The target was the Actinomycetota protein annotated as transcription regulator PadR N-terminal domain-containing protein: MRLTLQVQLTLRAMLDELDRELYGLELVEATGLPPGTIYPIMARLESAGWVSSRWEEIGQEAKGRPRRRYYRLCSGGIVQARAALASSDARRQARARGPIGDVLPGATG

The starting binder was a nanobody: QVQLVESGGGLVQAGGSLRLSCAASGSPISSYNTGWYRQAPGKQRELVAAILRSGETIYADSVKGRFTLSRDNAKNTVYLQMNSLKPEDTAVYYCNVWRGSDYWGQGTQVTVSS

Structure prediction before any mutation:
Amino acid sequence: MRLTLQVQLTLRAMLDELDRELYGLELVEATGLPPGTIYPIMARLESAGWVSSRWEEIGQEAKGRPRRRYYRLCSGGIVQARAALASSDARRQARARGPIGDVLPGATG
Amino acid sequence: QVQLVESGGGLVQAGGSLRLSCAASGSPISSYNTGWYRQAPGKQRELVAAILRSGETIYADSVKGRFTLSRDNAKNTVYLQMNSLKPEDTAVYYCNVWRGSDYWGQGTQVTVSS
């Protein structure tokens, strides 16, 4: 899966919160991306099998705010996201440095 | 700021074992998720295994059942035990930690001869 910058920002936010589920507004806040960008990204990631989601369970008397949809990375999604982010960074570094590309210890990106 | 130093690479015969170490300094390694990556000549870098802050481990399909991650918080070190090594495991192995930022080691060469 090719990663745009917006997808990369979203994946990094999720990779920092692996011990809990996140809902759309939390992803908006963490990434600075609007809901119109976040929700299509989440749909693509779920279709690719990297993310799973569930709807908040609401009792028979739903009160207050709208139902939240919670997202998390699957184990396979973590493997794929880390590989794709590493490949993207390595490709950018290799293009900038030529054939003797450097490894990224503390370098930009 | 975290610095990572990999060690334990070398030359080994197919079917053999190696144990890689990723020693961290500057911060507790338990504060990060830790991953081992590998890159063979002419290939893209791939995630081999990860140990999360929670202690949960994740493995690429190509290494499941052969590689085992562990973390020793007292030594500030993550280990990758590699068993039943194959020539296709030949690569430079890199340690990485992430939480907000990524930090990488310099890599250690693993060569598996047939």

The site was mostly helical, covering target Arg12 to Asp16 and Ser75 to Gln93, with a loop from Glu17 to Asp19. Nanobody framework residues Tyr37 and Leu47 lay against target Arg82, and Gln44 hydrogen-bonded to target Ser87. CDR2 met target Leu18 and Ile78, while CDR3 reached target Arg12, Leu15, Asp16 and Arg82. Numbering is sequential along each chain, not an antibody scheme. All structures and binding outcomes here were computed, not measured. Each variant was built on the incumbent, the best design up to that point, and compared with it.

I58V/N96D ranked better than the start. In CDR2, Ile58 had rested on target Ile78, and the shorter valine lay against Ser75 as well. In CDR3, Asn96 had hydrogen-bonded to target Arg82, and aspartate made that a salt bridge, adding a complementary charge with almost no change in shape. Either substitution could have contributed, and both were carried forward.

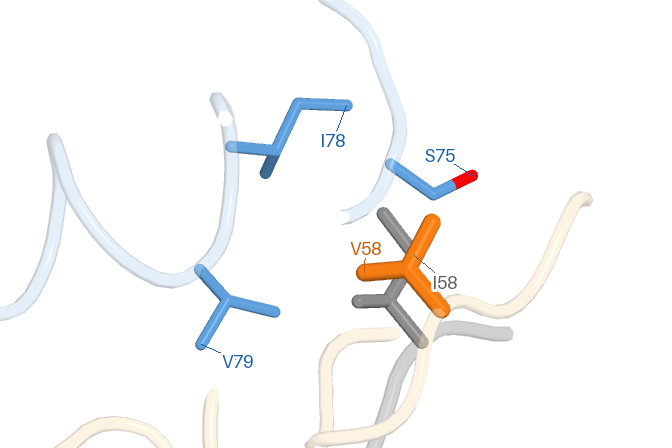
I58V beside target Ser75, Ile78 and Val79, with the old side chain gray, the new one orange and target residues blue. Only one of the repeated predictions is pictured each time, with dashes for its possible hydrogen bonds; the text goes by what most predictions agree on, which may be fewer bonds.

With G100K/D102K, predicted binding was far weaker. In CDR3, the Gly100 backbone had hydrogen-bonded to target Asp16, and Asp102 had formed salt bridges with target Arg12 and Arg82. The variant could not be placed reliably on the target. Repulsion between Lys102 and the arginines was a plausible cause, though Lys100 may have played a part.

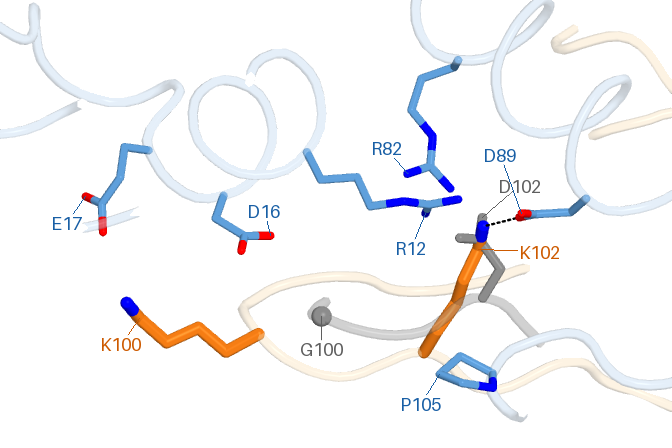
G100K/D102K with target Arg12, Asp16, Glu17, Arg82 and Asp89.

R53H/D96E came out behind in the prediction. In the incumbent, CDR2 Arg53 formed a salt bridge with target Asp19. Histidine, shorter and mostly neutral, offered a hydrogen bond and close contact instead. Glu96 still paired with target Arg82, but binder Asp102 lost its own bridge to that arginine, perhaps because the longer glutamate changed the local geometry. Either site could have accounted for the decline.

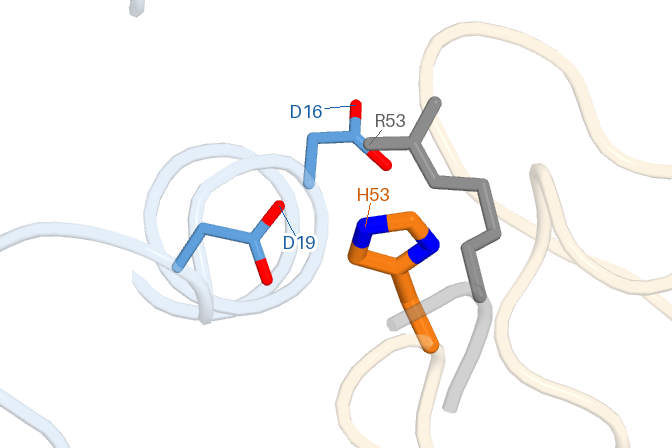
R53H near target Asp16 and Asp19.

N33F ranked far worse. Asn33, in CDR1, had only grazed target Leu15 and Leu18. An aromatic ring might seem a good partner for two leucines, yet no dependable binding mode emerged. The likeliest inference was that the position had too little room for a ring.

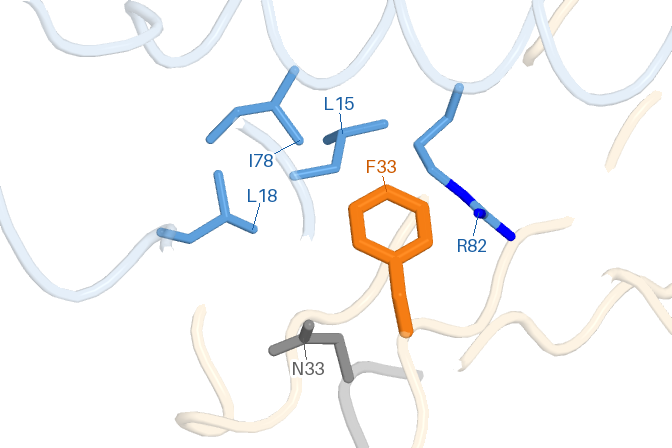
N33F among target Leu15, Leu18, Ile78 and Arg82.

V58A also fell far behind in the prediction. Binder Val58 had covered target Ser75 and Ile78, and with alanine the complex became uncertain. Since isoleucine and valine had both supported an interface, this patch apparently needed more nonpolar surface than one methyl group supplied.

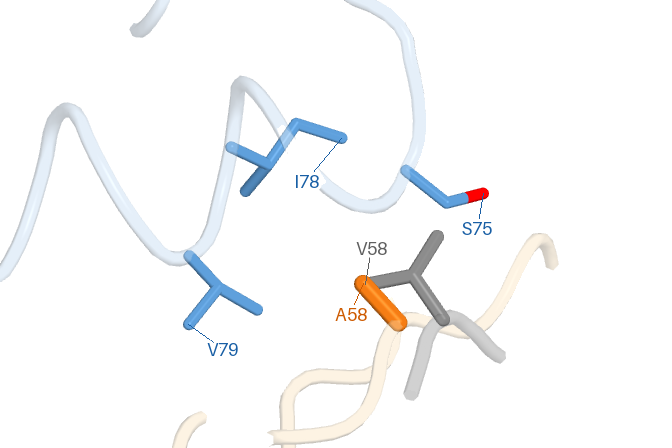
V58A opposite target Ser75, Ile78 and Val79.

R53Y/Y59E/D96E gave weaker predicted binding. Binder Tyr53 lay against target Asp19 and hydrogen-bonded to it, but lacked arginine's charge. CDR2 position 59 only brushed target Val79 as either tyrosine or glutamate, and Glu96 kept the salt bridge to target Arg82. This variant and R53H/D96E both removed the Asp19 charge pair and lengthened the acid at 96, so the two effects could not be separated.

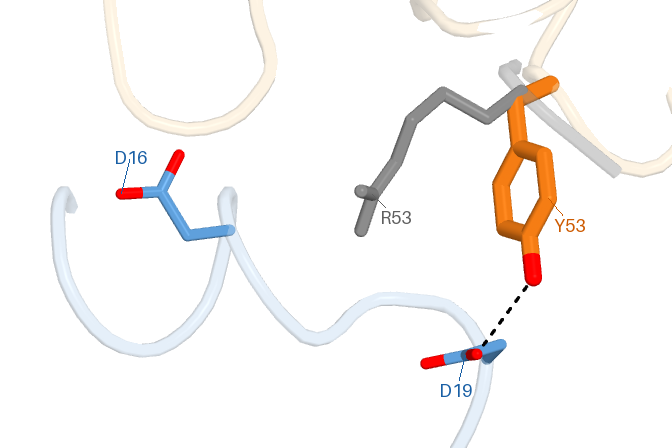
R53Y with target Asp16 and Asp19.

For W98A, the ranking was far worse. CDR3 Trp98 had pressed against target Leu15 and Arg82 while hydrogen-bonding to the Leu15 backbone. Alanine could supply neither the broad ring nor its NH donor, and the nanobody had no well-defined placement. This single substitution suggested that the tryptophan anchored the interface by tying together two separate stretches of the target.

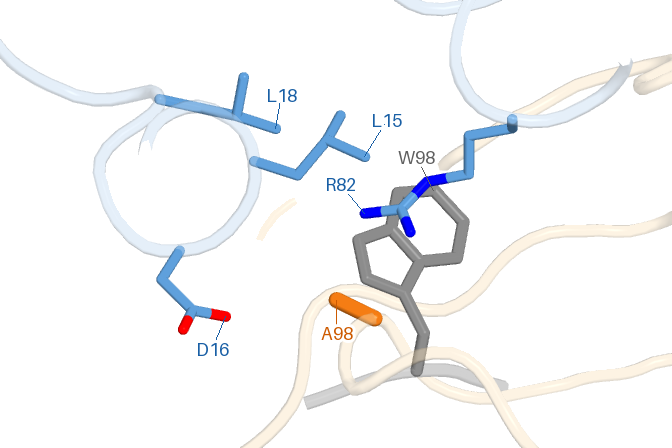
W98A with target Leu15, Asp16, Leu18 and Arg82.

Predicted binding was much weaker for L52S/R53N. Binder Leu52 had made a hydrophobic contact with target Leu18, next to the bridge from Arg53 to target Asp19. Two small polar residues removed both the nonpolar surface and the charge, and no trustworthy complex resulted. CDR2 probably lost its hold on the target loop, though neither substitution could be blamed alone.

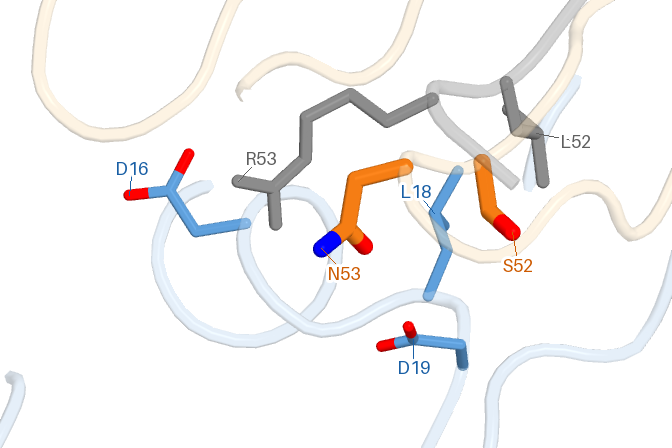
L52S/R53N facing target Asp16, Leu18 and Asp19.

R99Y came out ahead in the prediction. CDR3 Arg99 had made only marginal contact with target Asp16, despite their opposite charges, whereas tyrosine settled against it. A ring that actually rested on the surface seemed to be worth more than a flexible cation that formed no salt bridge. Binder Tyr37 lost a contact with target Ala86, but the variant still became the incumbent.

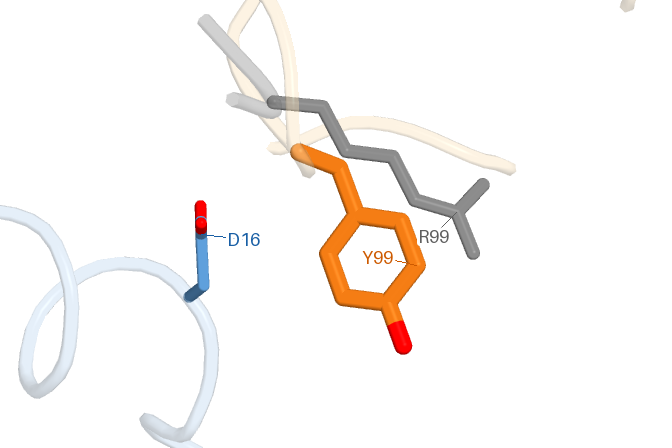
R99Y beside target Asp16.

With E56D/G100Y/D102T, predicted binding was stronger. Binder Tyr100 preserved glycine's backbone hydrogen bond to target Asp16, lay against that residue and added a hydrogen bond to target Glu17. Thr102 gave up the salt bridges to target Arg12 and Arg82, remaining only loosely near them and Asp89. CDR2 position 56 went from skimming target Ser75 to having no consistent contact, and binder Tyr37 regained target Ala86.

The new Tyr100 contacts were the most obvious explanation, but no substitution was isolated. The Asp102 bridges were evidently dispensable in this setting, so their loss alone might not have explained the earlier G100K/D102K result. All three substitutions joined the incumbent.

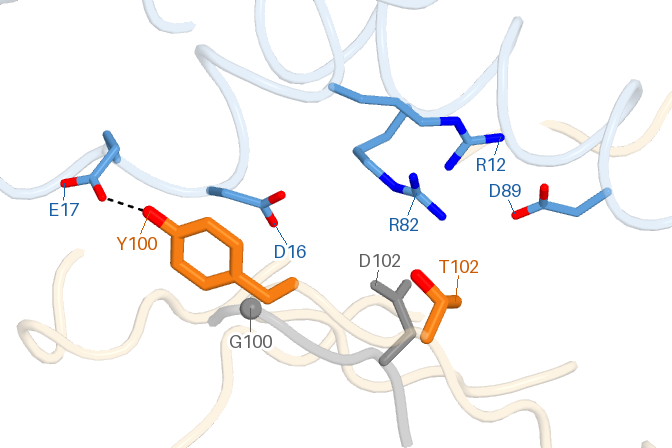
G100Y/D102T with target Arg12, Asp16, Glu17, Arg82 and Asp89.

N33Y ranked far below the incumbent. Where binder Asn33 had lightly touched target Leu15 and Leu18, tyrosine left the binding mode unresolved, just as phenylalanine had. A hydroxyl on the ring offered no rescue, which supported the inference that bulk was the problem.

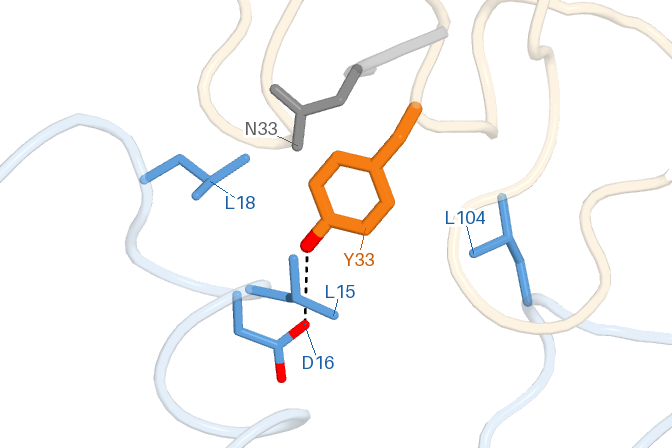
N33Y near target Leu15, Asp16 and Leu18.

R53H/W98S/Y100R came out far behind in the prediction. It removed the binder's charge partner for target Asp19, the tryptophan spanning target Leu15 and Arg82, and the tyrosine at target Asp16 and Glu17. No credible complex was found. Given W98A, the small serine at 98 could have been enough, so this said little about arginine at 100.

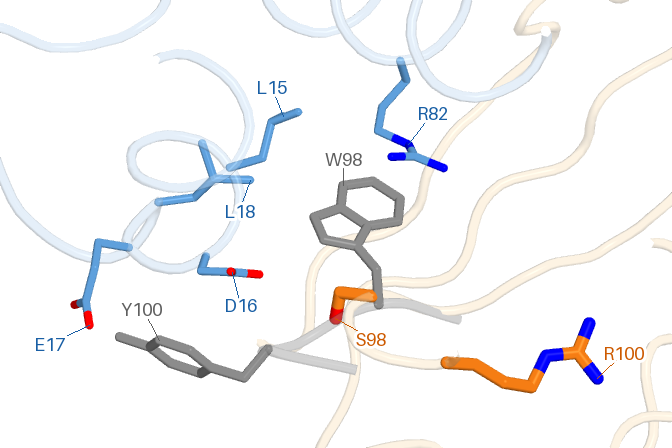
W98S/Y100R, with the variant laid onto the earlier design's pose, near target Leu15, Asp16, Glu17, Leu18 and Arg82.

L52Y/V58N/Y99N had much weaker predicted binding. A bulkier ring replaced the leucine against target Leu18, a polar amide replaced the valine that by then touched target Ser75, Ile78 and Val79, and the ring at 99 over target Asp16 was lost. The nanobody's position became uncertain. The result fitted a need for nonpolar contact at 58, but any of the substitutions could have contributed.

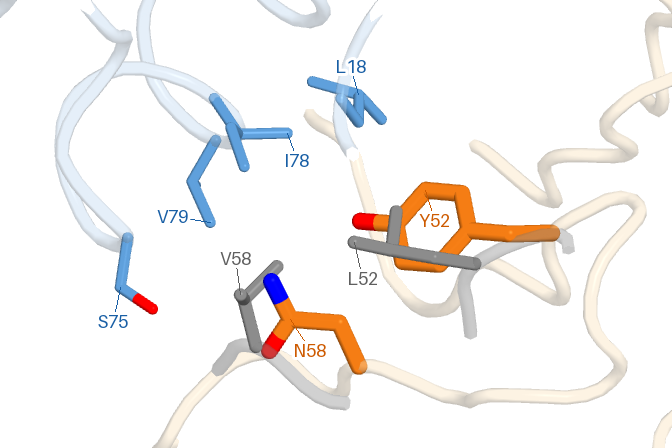
L52Y/V58N with target Leu18, Ser75, Ile78 and Val79.

The ranking dropped steeply for N33Y/Y99R/Y100G, which also lacked a reliable placement. It put a ring near target Leu15 and Leu18 again while removing both CDR3 tyrosines from the Asp16 and Glu17 patch. N33Y alone had already had this effect, so the cost of the two reversions could not be read here.

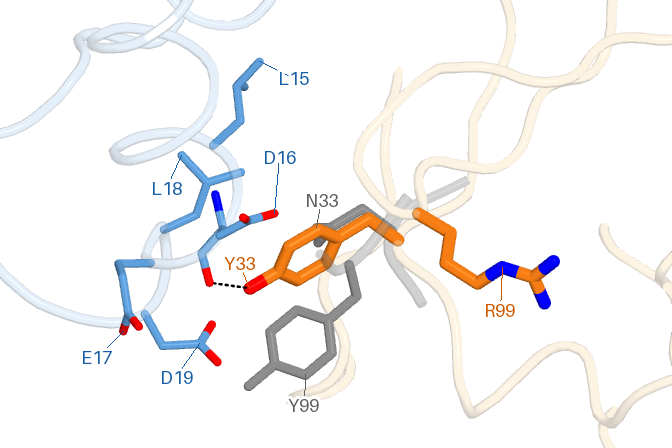
N33Y/Y99R near target Leu15, Asp16, Glu17, Leu18 and Asp19.

D56E/Y99R/Y100G ranked far worse, although its contacts could still be traced. Binder Glu56 just reached target Ser75, and Arg99 again made only slight contact with target Asp16. Gly100 kept the backbone hydrogen bond to Asp16, but the ring contact and the hydrogen bond to target Glu17 were gone. Because Thr102 remained, this variant had neither the tyrosines nor the original Asp102 salt bridges. With position 56 so peripheral, the tyrosines probably accounted for most of the gap.

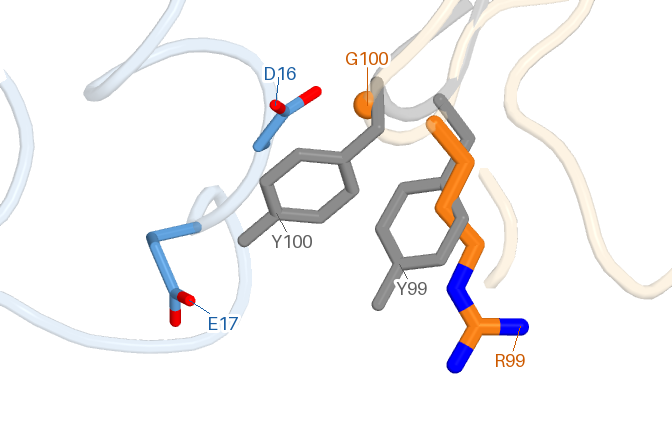
Y99R/Y100G beside target Asp16 and Glu17.

For R53S/S54L/Y100L, predicted binding was far weaker. Binder Ser53 could not form a salt bridge with target Asp19, and Leu54 put a hydrophobic group where CDR2 Ser54 had skirted that same acid. Leu100 had no side-chain donor for target Glu17. The complex was poorly defined, plausibly because this acidic edge had lost polar partners in both CDR2 and CDR3.

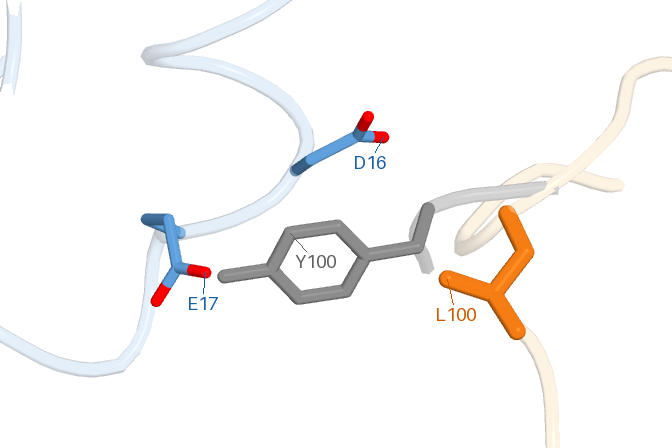
Y100L next to target Asp16 and Glu17.

L52Y/R53V/Y99H landed far behind in the prediction, without a convincing binding mode. Binder Tyr52 enlarged the side chain facing target Leu18, Val53 removed the charge opposite target Asp19, and His99 offered target Asp16 a smaller ring. Crowding at 52 and the missing salt bridge were both reasonable suspects, but neither was tested alone.

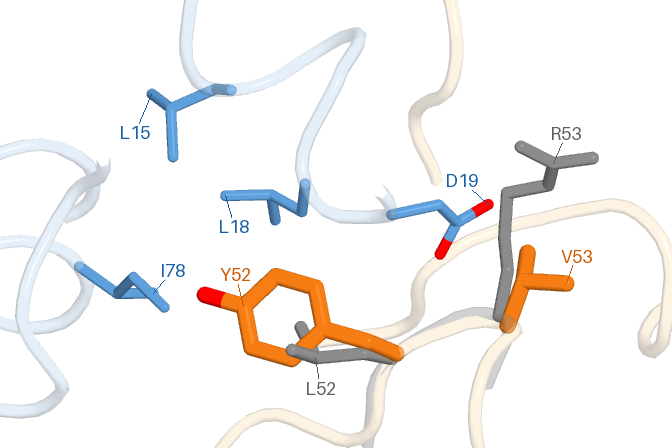
L52Y/R53V, with the variant laid onto the earlier design's pose, near target Leu15, Leu18, Asp19 and Ile78.

The best design overall carried E56D/I58V/N96D/R99Y/G100Y/D102T and ranked far better than the start, with a confidently predicted interface: QVQLVESGGGLVQAGGSLRLSCAASGSPISSYNTGWYRQAPGKQRELVAAILRSGDTVYADSVKGRFTLSRDNAKNTVYLQMNSLKPEDTAVYYCDVWYYSTYWGQGTQVTVSS

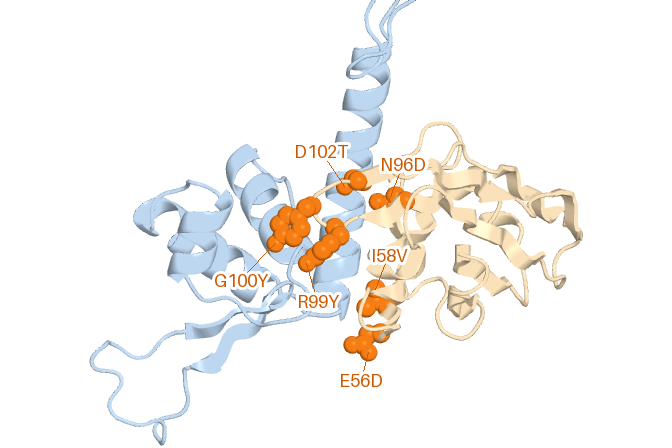
The whole final complex, with the target pale blue, the binder pale orange and side chains that differ from the start as orange spheres.

Against this target, the predictions favored a binder built around Trp98, spanning target Leu15 and Arg82, with a short acid at 96 paired to that arginine. They favored a branched hydrophobic residue at 58 for target Ile78 and its neighbors, and tyrosines at 99 and 100 for target Asp16 and Glu17. Leu52 against target Leu18 and Arg53 against target Asp19 looked worth keeping, although they were only ever changed in combinations. The unchanged framework completed the interface: Tyr37 and Leu47 around target Arg82, Gln44 and the Arg45 backbone at target Ser87, and Trp104 against target Ala86 and Asp89.

The clearest things to avoid, according to the predictions, were an aromatic ring at binder position 33 and a tiny side chain at 58 or 98. Lysine at 102 and glutamate at 96 were also suspect, on less direct evidence, while neutral threonine at 102 was acceptable alongside the two CDR3 tyrosines.